Engineer: This site on a ribonucleotide reductase large subunit C-terminal domain-containing protein pairs an exposed strand edge with helices of mixed greasy and charged character. How can a 63-residue minibinder satisfy both?

Target: MIIEDNLESIFETLKKAAIALRDEDRISIDFSKLRPRGDIISSVQKPAQGAVAFYEIFNQALSGLIGGGTKEKNITVILKVNHPDILEFLSYKSNFTTKIEVNAEFMRAMENDQMYDLIDPRTGLTVNKLSARNVYNLISDKIAGSEESGIIYSQESLPFNGSATQPQAKEIIPPPIMAMVSQ

Starting binder: MRYKVTDNIEYSLEQLGDHEYILKVYVKKKGKKKIYKMWINVKDLEELEWIVYFGIRMVKEKL

Analyst: Initially, the binder's fourth strand pairs with target I151 and Y153, while its helix lies against target M107 and Y136. All structures and changes in binding here are predictions, not measurements. Residues numbered up to 63 are the binder's, and higher ones the target's.

Engineer: What does I40->Y+F54->Y do?

Analyst: It is strongly disfavored by the calculation. Strand residue I40 only grazes Y153, while helix residue F54 rests against M107 and E111. The variant has no reliable placement, so neither tyrosine can be singled out.

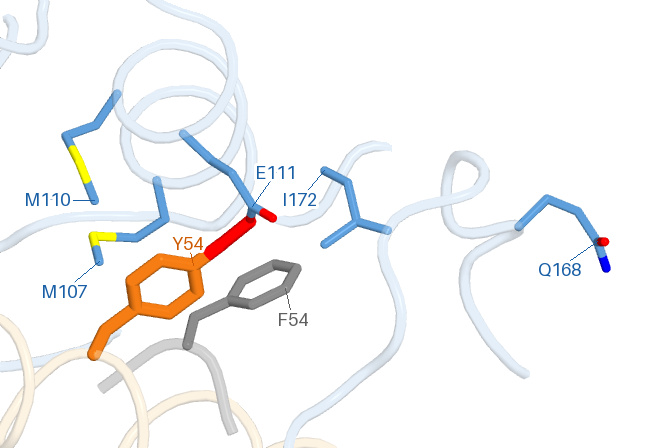
F54->Y near target M107 and E111, with the old side chain gray, the new orange and target residues blue. Only one of the repeated predictions is pictured each time, with dashes for its possible hydrogen bonds; the text goes by what most predictions agree on, which may be fewer bonds.

Engineer: And K34->D+K62->H?

Analyst: That is computed to be favorable and becomes the parent sequence. At the helix end, H62 trades lysine's salt bridge with D141 for a hydrogen bond to N137, still touching Y136 and S140. A compact polar ring may suit this patch, though D34 also begins to brush G145 and the binder moves.

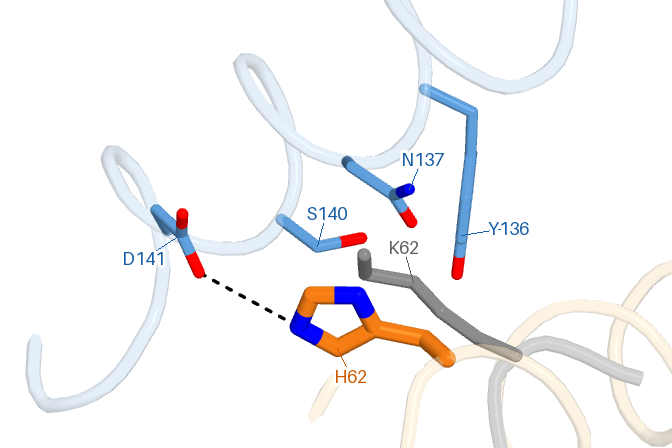
K62->H with target Y136, N137, S140 and D141.

Engineer: How about D34->K+Y36->F+W39->Y, along the pairing strand?

Analyst: It is much less likely to bind, by the model. Backbone pairing survives, but F36 leaves S140 and A144, Y39 leaves S149 and G150, and K34 has no lasting partner. Despite new strand contacts, the repositioned helix loses its links to R133 and N137, which may be the cost.

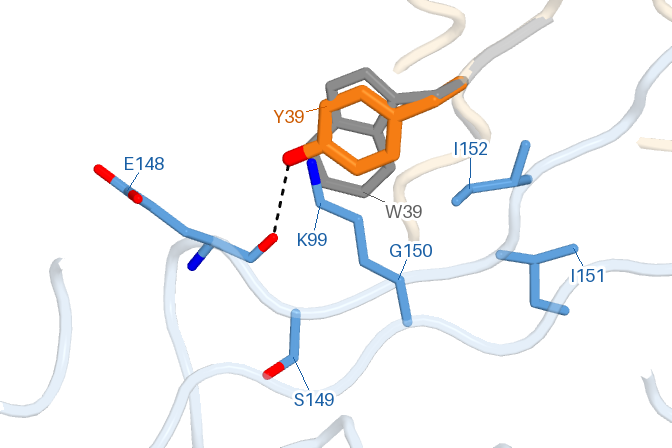
W39->Y with target K99, E148, S149 and G150.

Engineer: What about Y36->E+L48->F+R57->M?

Analyst: The calculation is essentially indifferent, so the parent stays. E36 gives up S140 and A144 but hydrogen-bonds to Y136, perhaps an even exchange. Helix positions 48 and 57 lose only marginal contacts.

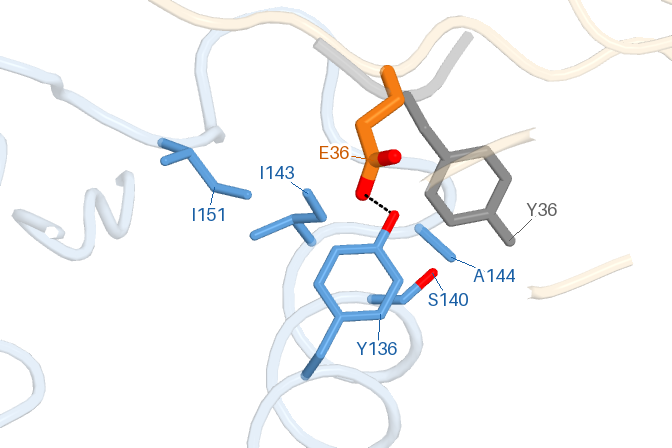
Y36->E with target Y136, S140, I143 and A144.

Engineer: And V42->K+V59->Y?

Analyst: It is computed to be very unfavorable. Loop residue V42 sits against Y153, helix residue V59 skims Y136, and the variant finds no dependable arrangement. Burying a charge or crowding the helix could be responsible.

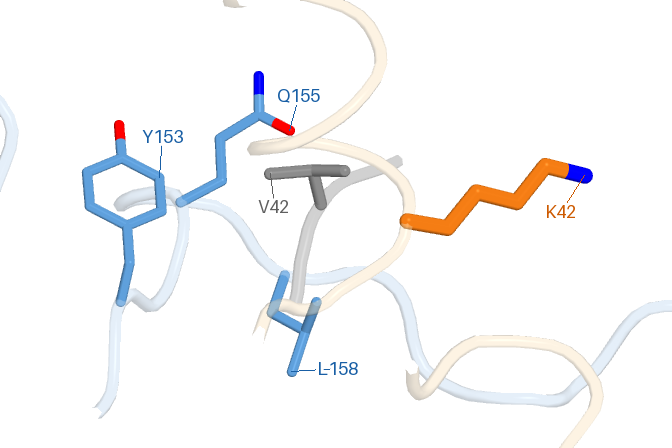
V42->K near target Y153 and Q155.

Engineer: Within the helix, L48->A+E49->Q+E61->F?

Analyst: It underperforms badly in silico. Q49 still meets P175, and A48 loses a faint contact. F61 touches M110 and R133 but cannot keep glutamate's salt bridge to R133, and binder E47 lets go of Y153. Those polar losses plausibly matter.

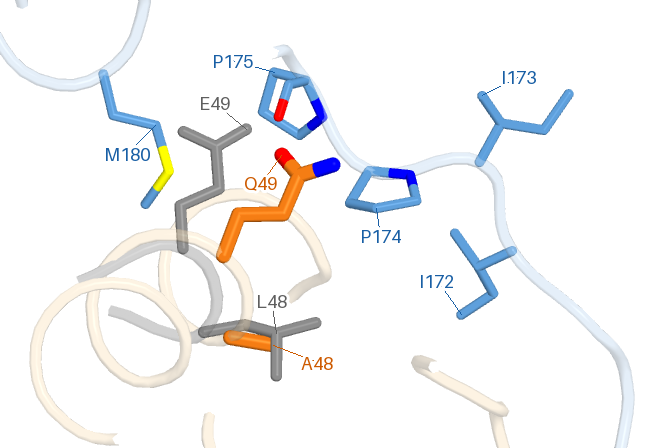
E49->Q+L48->A near target I172 and P175.

Engineer: What happens with I40->W+F54->N?

Analyst: The calculation heavily disfavors it. F54's contact with E111 gives way to an uncertain complex. As in the earlier variant at these positions, an aromatic replaces I40, so strand crowding may explain both without implicating position 54.

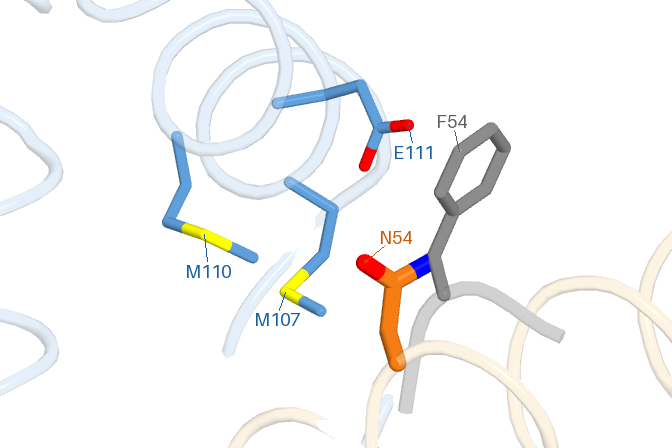
F54->N near target M107, M110 and E111.

Engineer: And Q15->M+L45->I+I51->K?

Analyst: It is far less likely to bind, by the model, and lacks a trustworthy placement. Q15 and L45 are peripheral in the parent, but I51 nestles against M107 and Y153. A charge in that greasy spot is the likeliest cause.

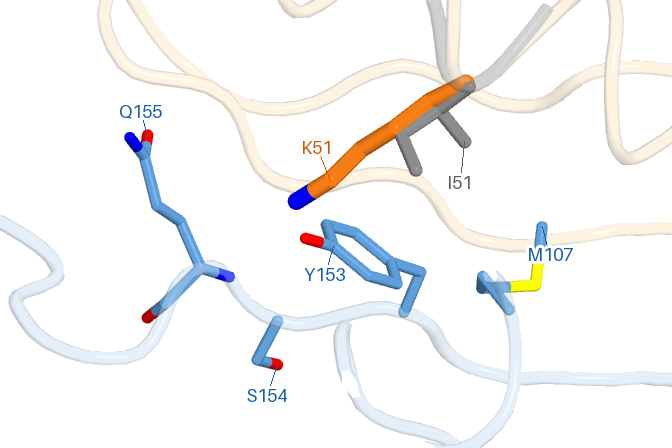
I51->K near target M107 and Y153.

Engineer: How does K37->R+W50->L+I51->V fare?

Analyst: It outperforms in silico and is carried forward. R37 keeps lysine's hydrogen bond to the E147 backbone and adds one to that of S146, as arginine's branched donor group allows. L50 leaves M107 and R108 for F160 and A169. V51 retains Y153, while binder M38 gains M107 and Y153. The edits share the credit.

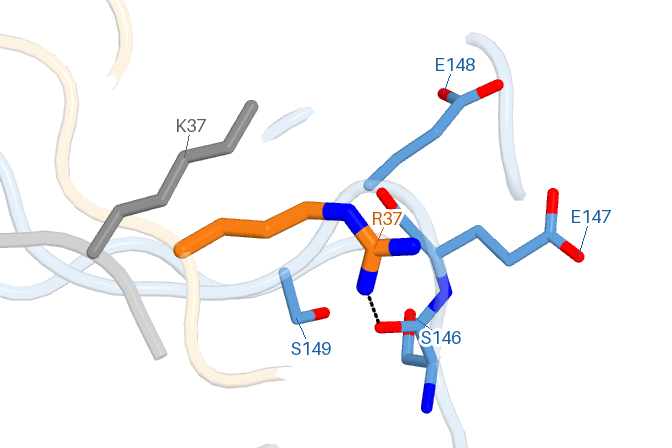
K37->R with target S146 and E147.

Engineer: What about M38->Y+H62->R?

Analyst: It is computed to be highly unfavorable. Y38 hydrogen-bonds to Y136 but abandons M107 and Y153, suggesting that flexible methionine fits better. R62 gains a salt bridge to D141, yet the displaced binder brings its R57 near the like-charged R133.

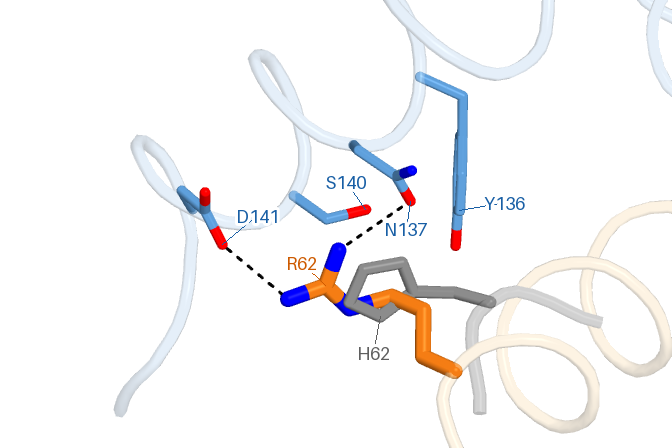
H62->R with target Y136, N137, S140 and D141.

Engineer: And I35->V+M38->F+L50->W?

Analyst: The calculation disfavors it. Position 35 stays out of contact, and W50 reaches A104, M107 and R108. But F38, like tyrosine, loses M107 and Y153, and the binder's loop releases Q155. A rigid ring at 38 again looks suspect.

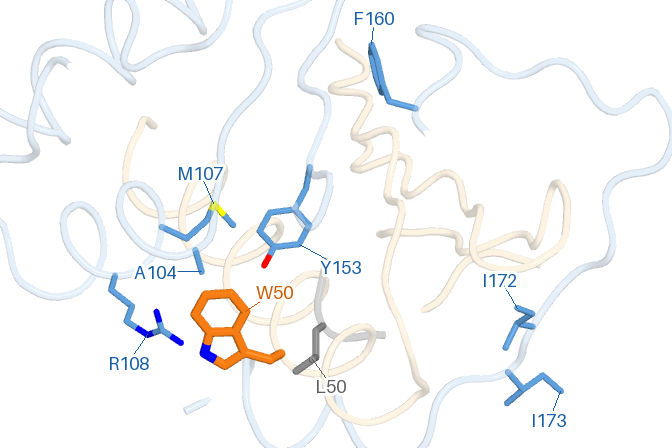
L50->W with target A104, M107, R108 and Y153.

Engineer: What comes of D44->E+E47->R+V59->M?

Analyst: It underperforms in silico. In the loop, E44 preserves the hydrogen bond to Q155, and M59 remains marginal. R47 still bonds to Y153 but loses glutamate's hold on Q155 and F160, the probable penalty.

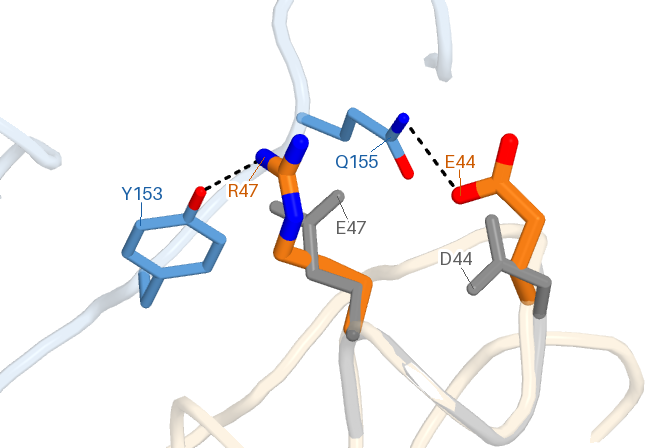
E47->R+D44->E with target Y153 and Q155.

Engineer: And R37->K+D44->L+Y53->H?

Analyst: The model makes it less likely to bind. K37 drops the S146 hydrogen bond, L44 cannot bond to Q155 with its side chain, and helix residue H53 leaves I172, I173 and P174. Each loss may contribute.

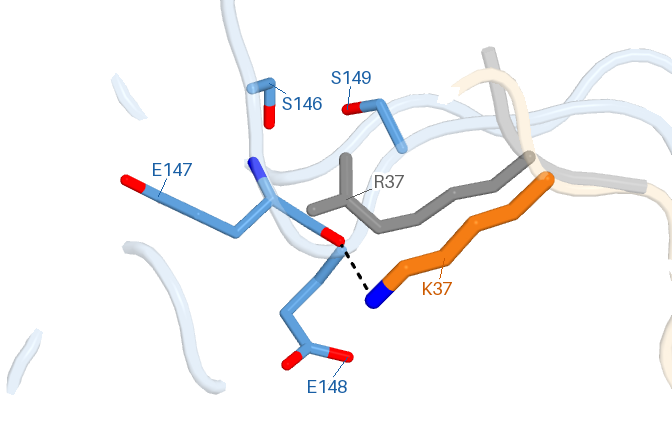
R37->K with target S146 and E147.

Engineer: How about V42->T+V59->I+H62->R?

Analyst: It is computed to be unfavorable. The more polar T42 loses Y153, I59 still just skims Y136, and binder M38 slips off M107 and Y153. R62 again pairs with D141, evidently without compensating.

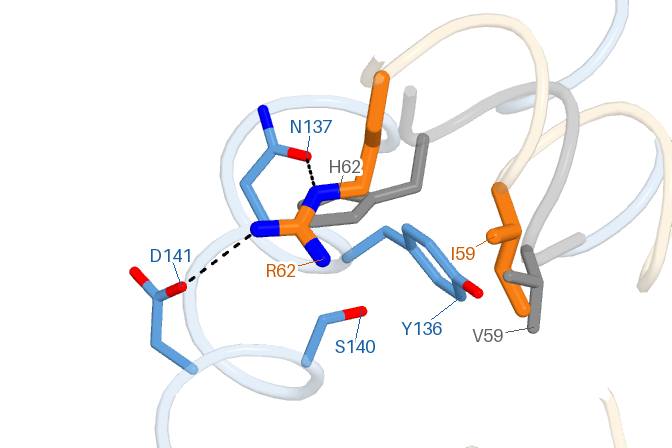
H62->R+V59->I with target Y136, N137, S140 and D141.

Engineer: And L45->Y+E49->M?

Analyst: It performs about equally in silico, and the parent stands. Neither helix position has a firm partner before or after, although Y45 brushes I173. That probably explains the tolerance.

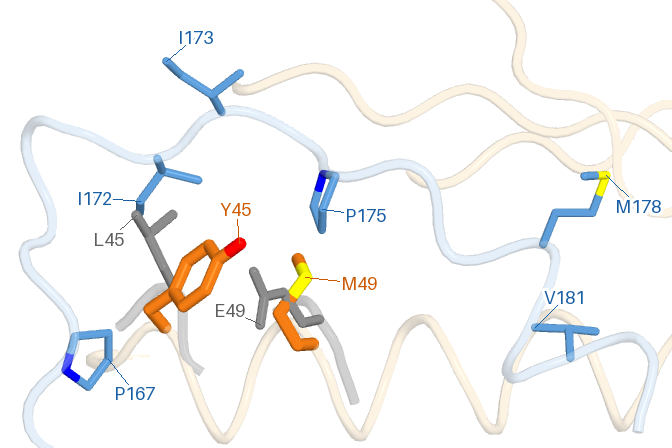
E49->M+L45->Y near target I172, I173 and P175.

Engineer: What about L50->W+F54->V+G55->H?

Analyst: The calculation favors it, and it becomes the parent. W50 leaves F160 and A169 to cover A104, M107 and R108 and hydrogen-bond to E111. V54 keeps M107 and E111 while releasing F160 and I172. H55 leans on and hydrogen-bonds to Y136, where glycine offered no side chain. The smaller valine may make room for both rings, so tryptophan's value seems to depend on its neighbors.

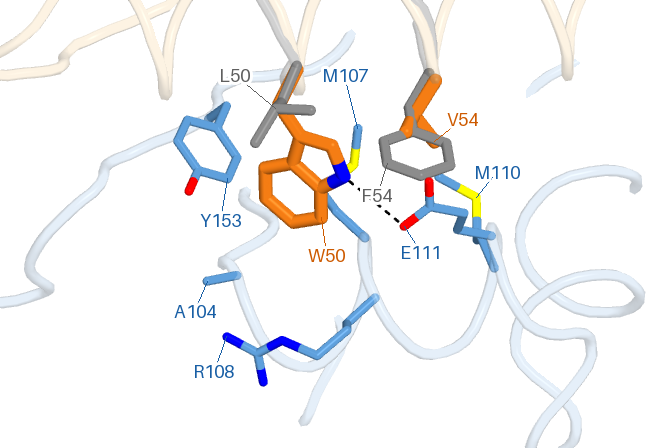
L50->W+F54->V with target A104, M107, R108 and E111.

Engineer: Which design is best overall?

Analyst: That one, which far outperforms the start in silico. It carries K34->D+K37->R+I51->V+F54->V+G55->H+K62->H, with W50 restored.

Final binder: MRYKVTDNIEYSLEQLGDHEYILKVYVKKKGKKDIYRMWINVKDLEELEWVVYVHIRMVKEHL

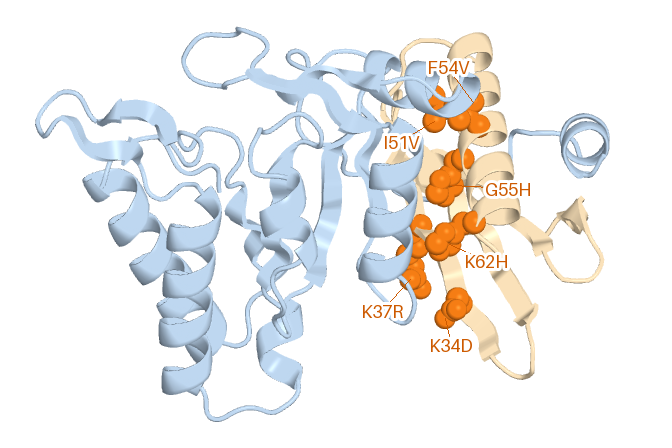
The final complex, with the target pale blue, the binder pale orange and side chains changed from the start as orange spheres.

Engineer: So what does this target want?

Analyst: The predictions favor a strand paired with target I151, Y153 and Q155, carrying arginine at 37 for backbone hydrogen bonds, flexible methionine at 38 and tryptophan at 39. They favor small hydrophobes at 42 and 51 against Y153, and W50 with V54 over M107. Polar anchors complete the interface: E47 for Y153 and Q155, E61 for R133, and histidines at 55 and 62 for Y136 and N137.

Variants with aromatics at 38 or 40, lysine at 42 or 51, or arginine at 47 or 62 are all computed to be unfavorable. Because edits come in groups, these preferences remain inferences.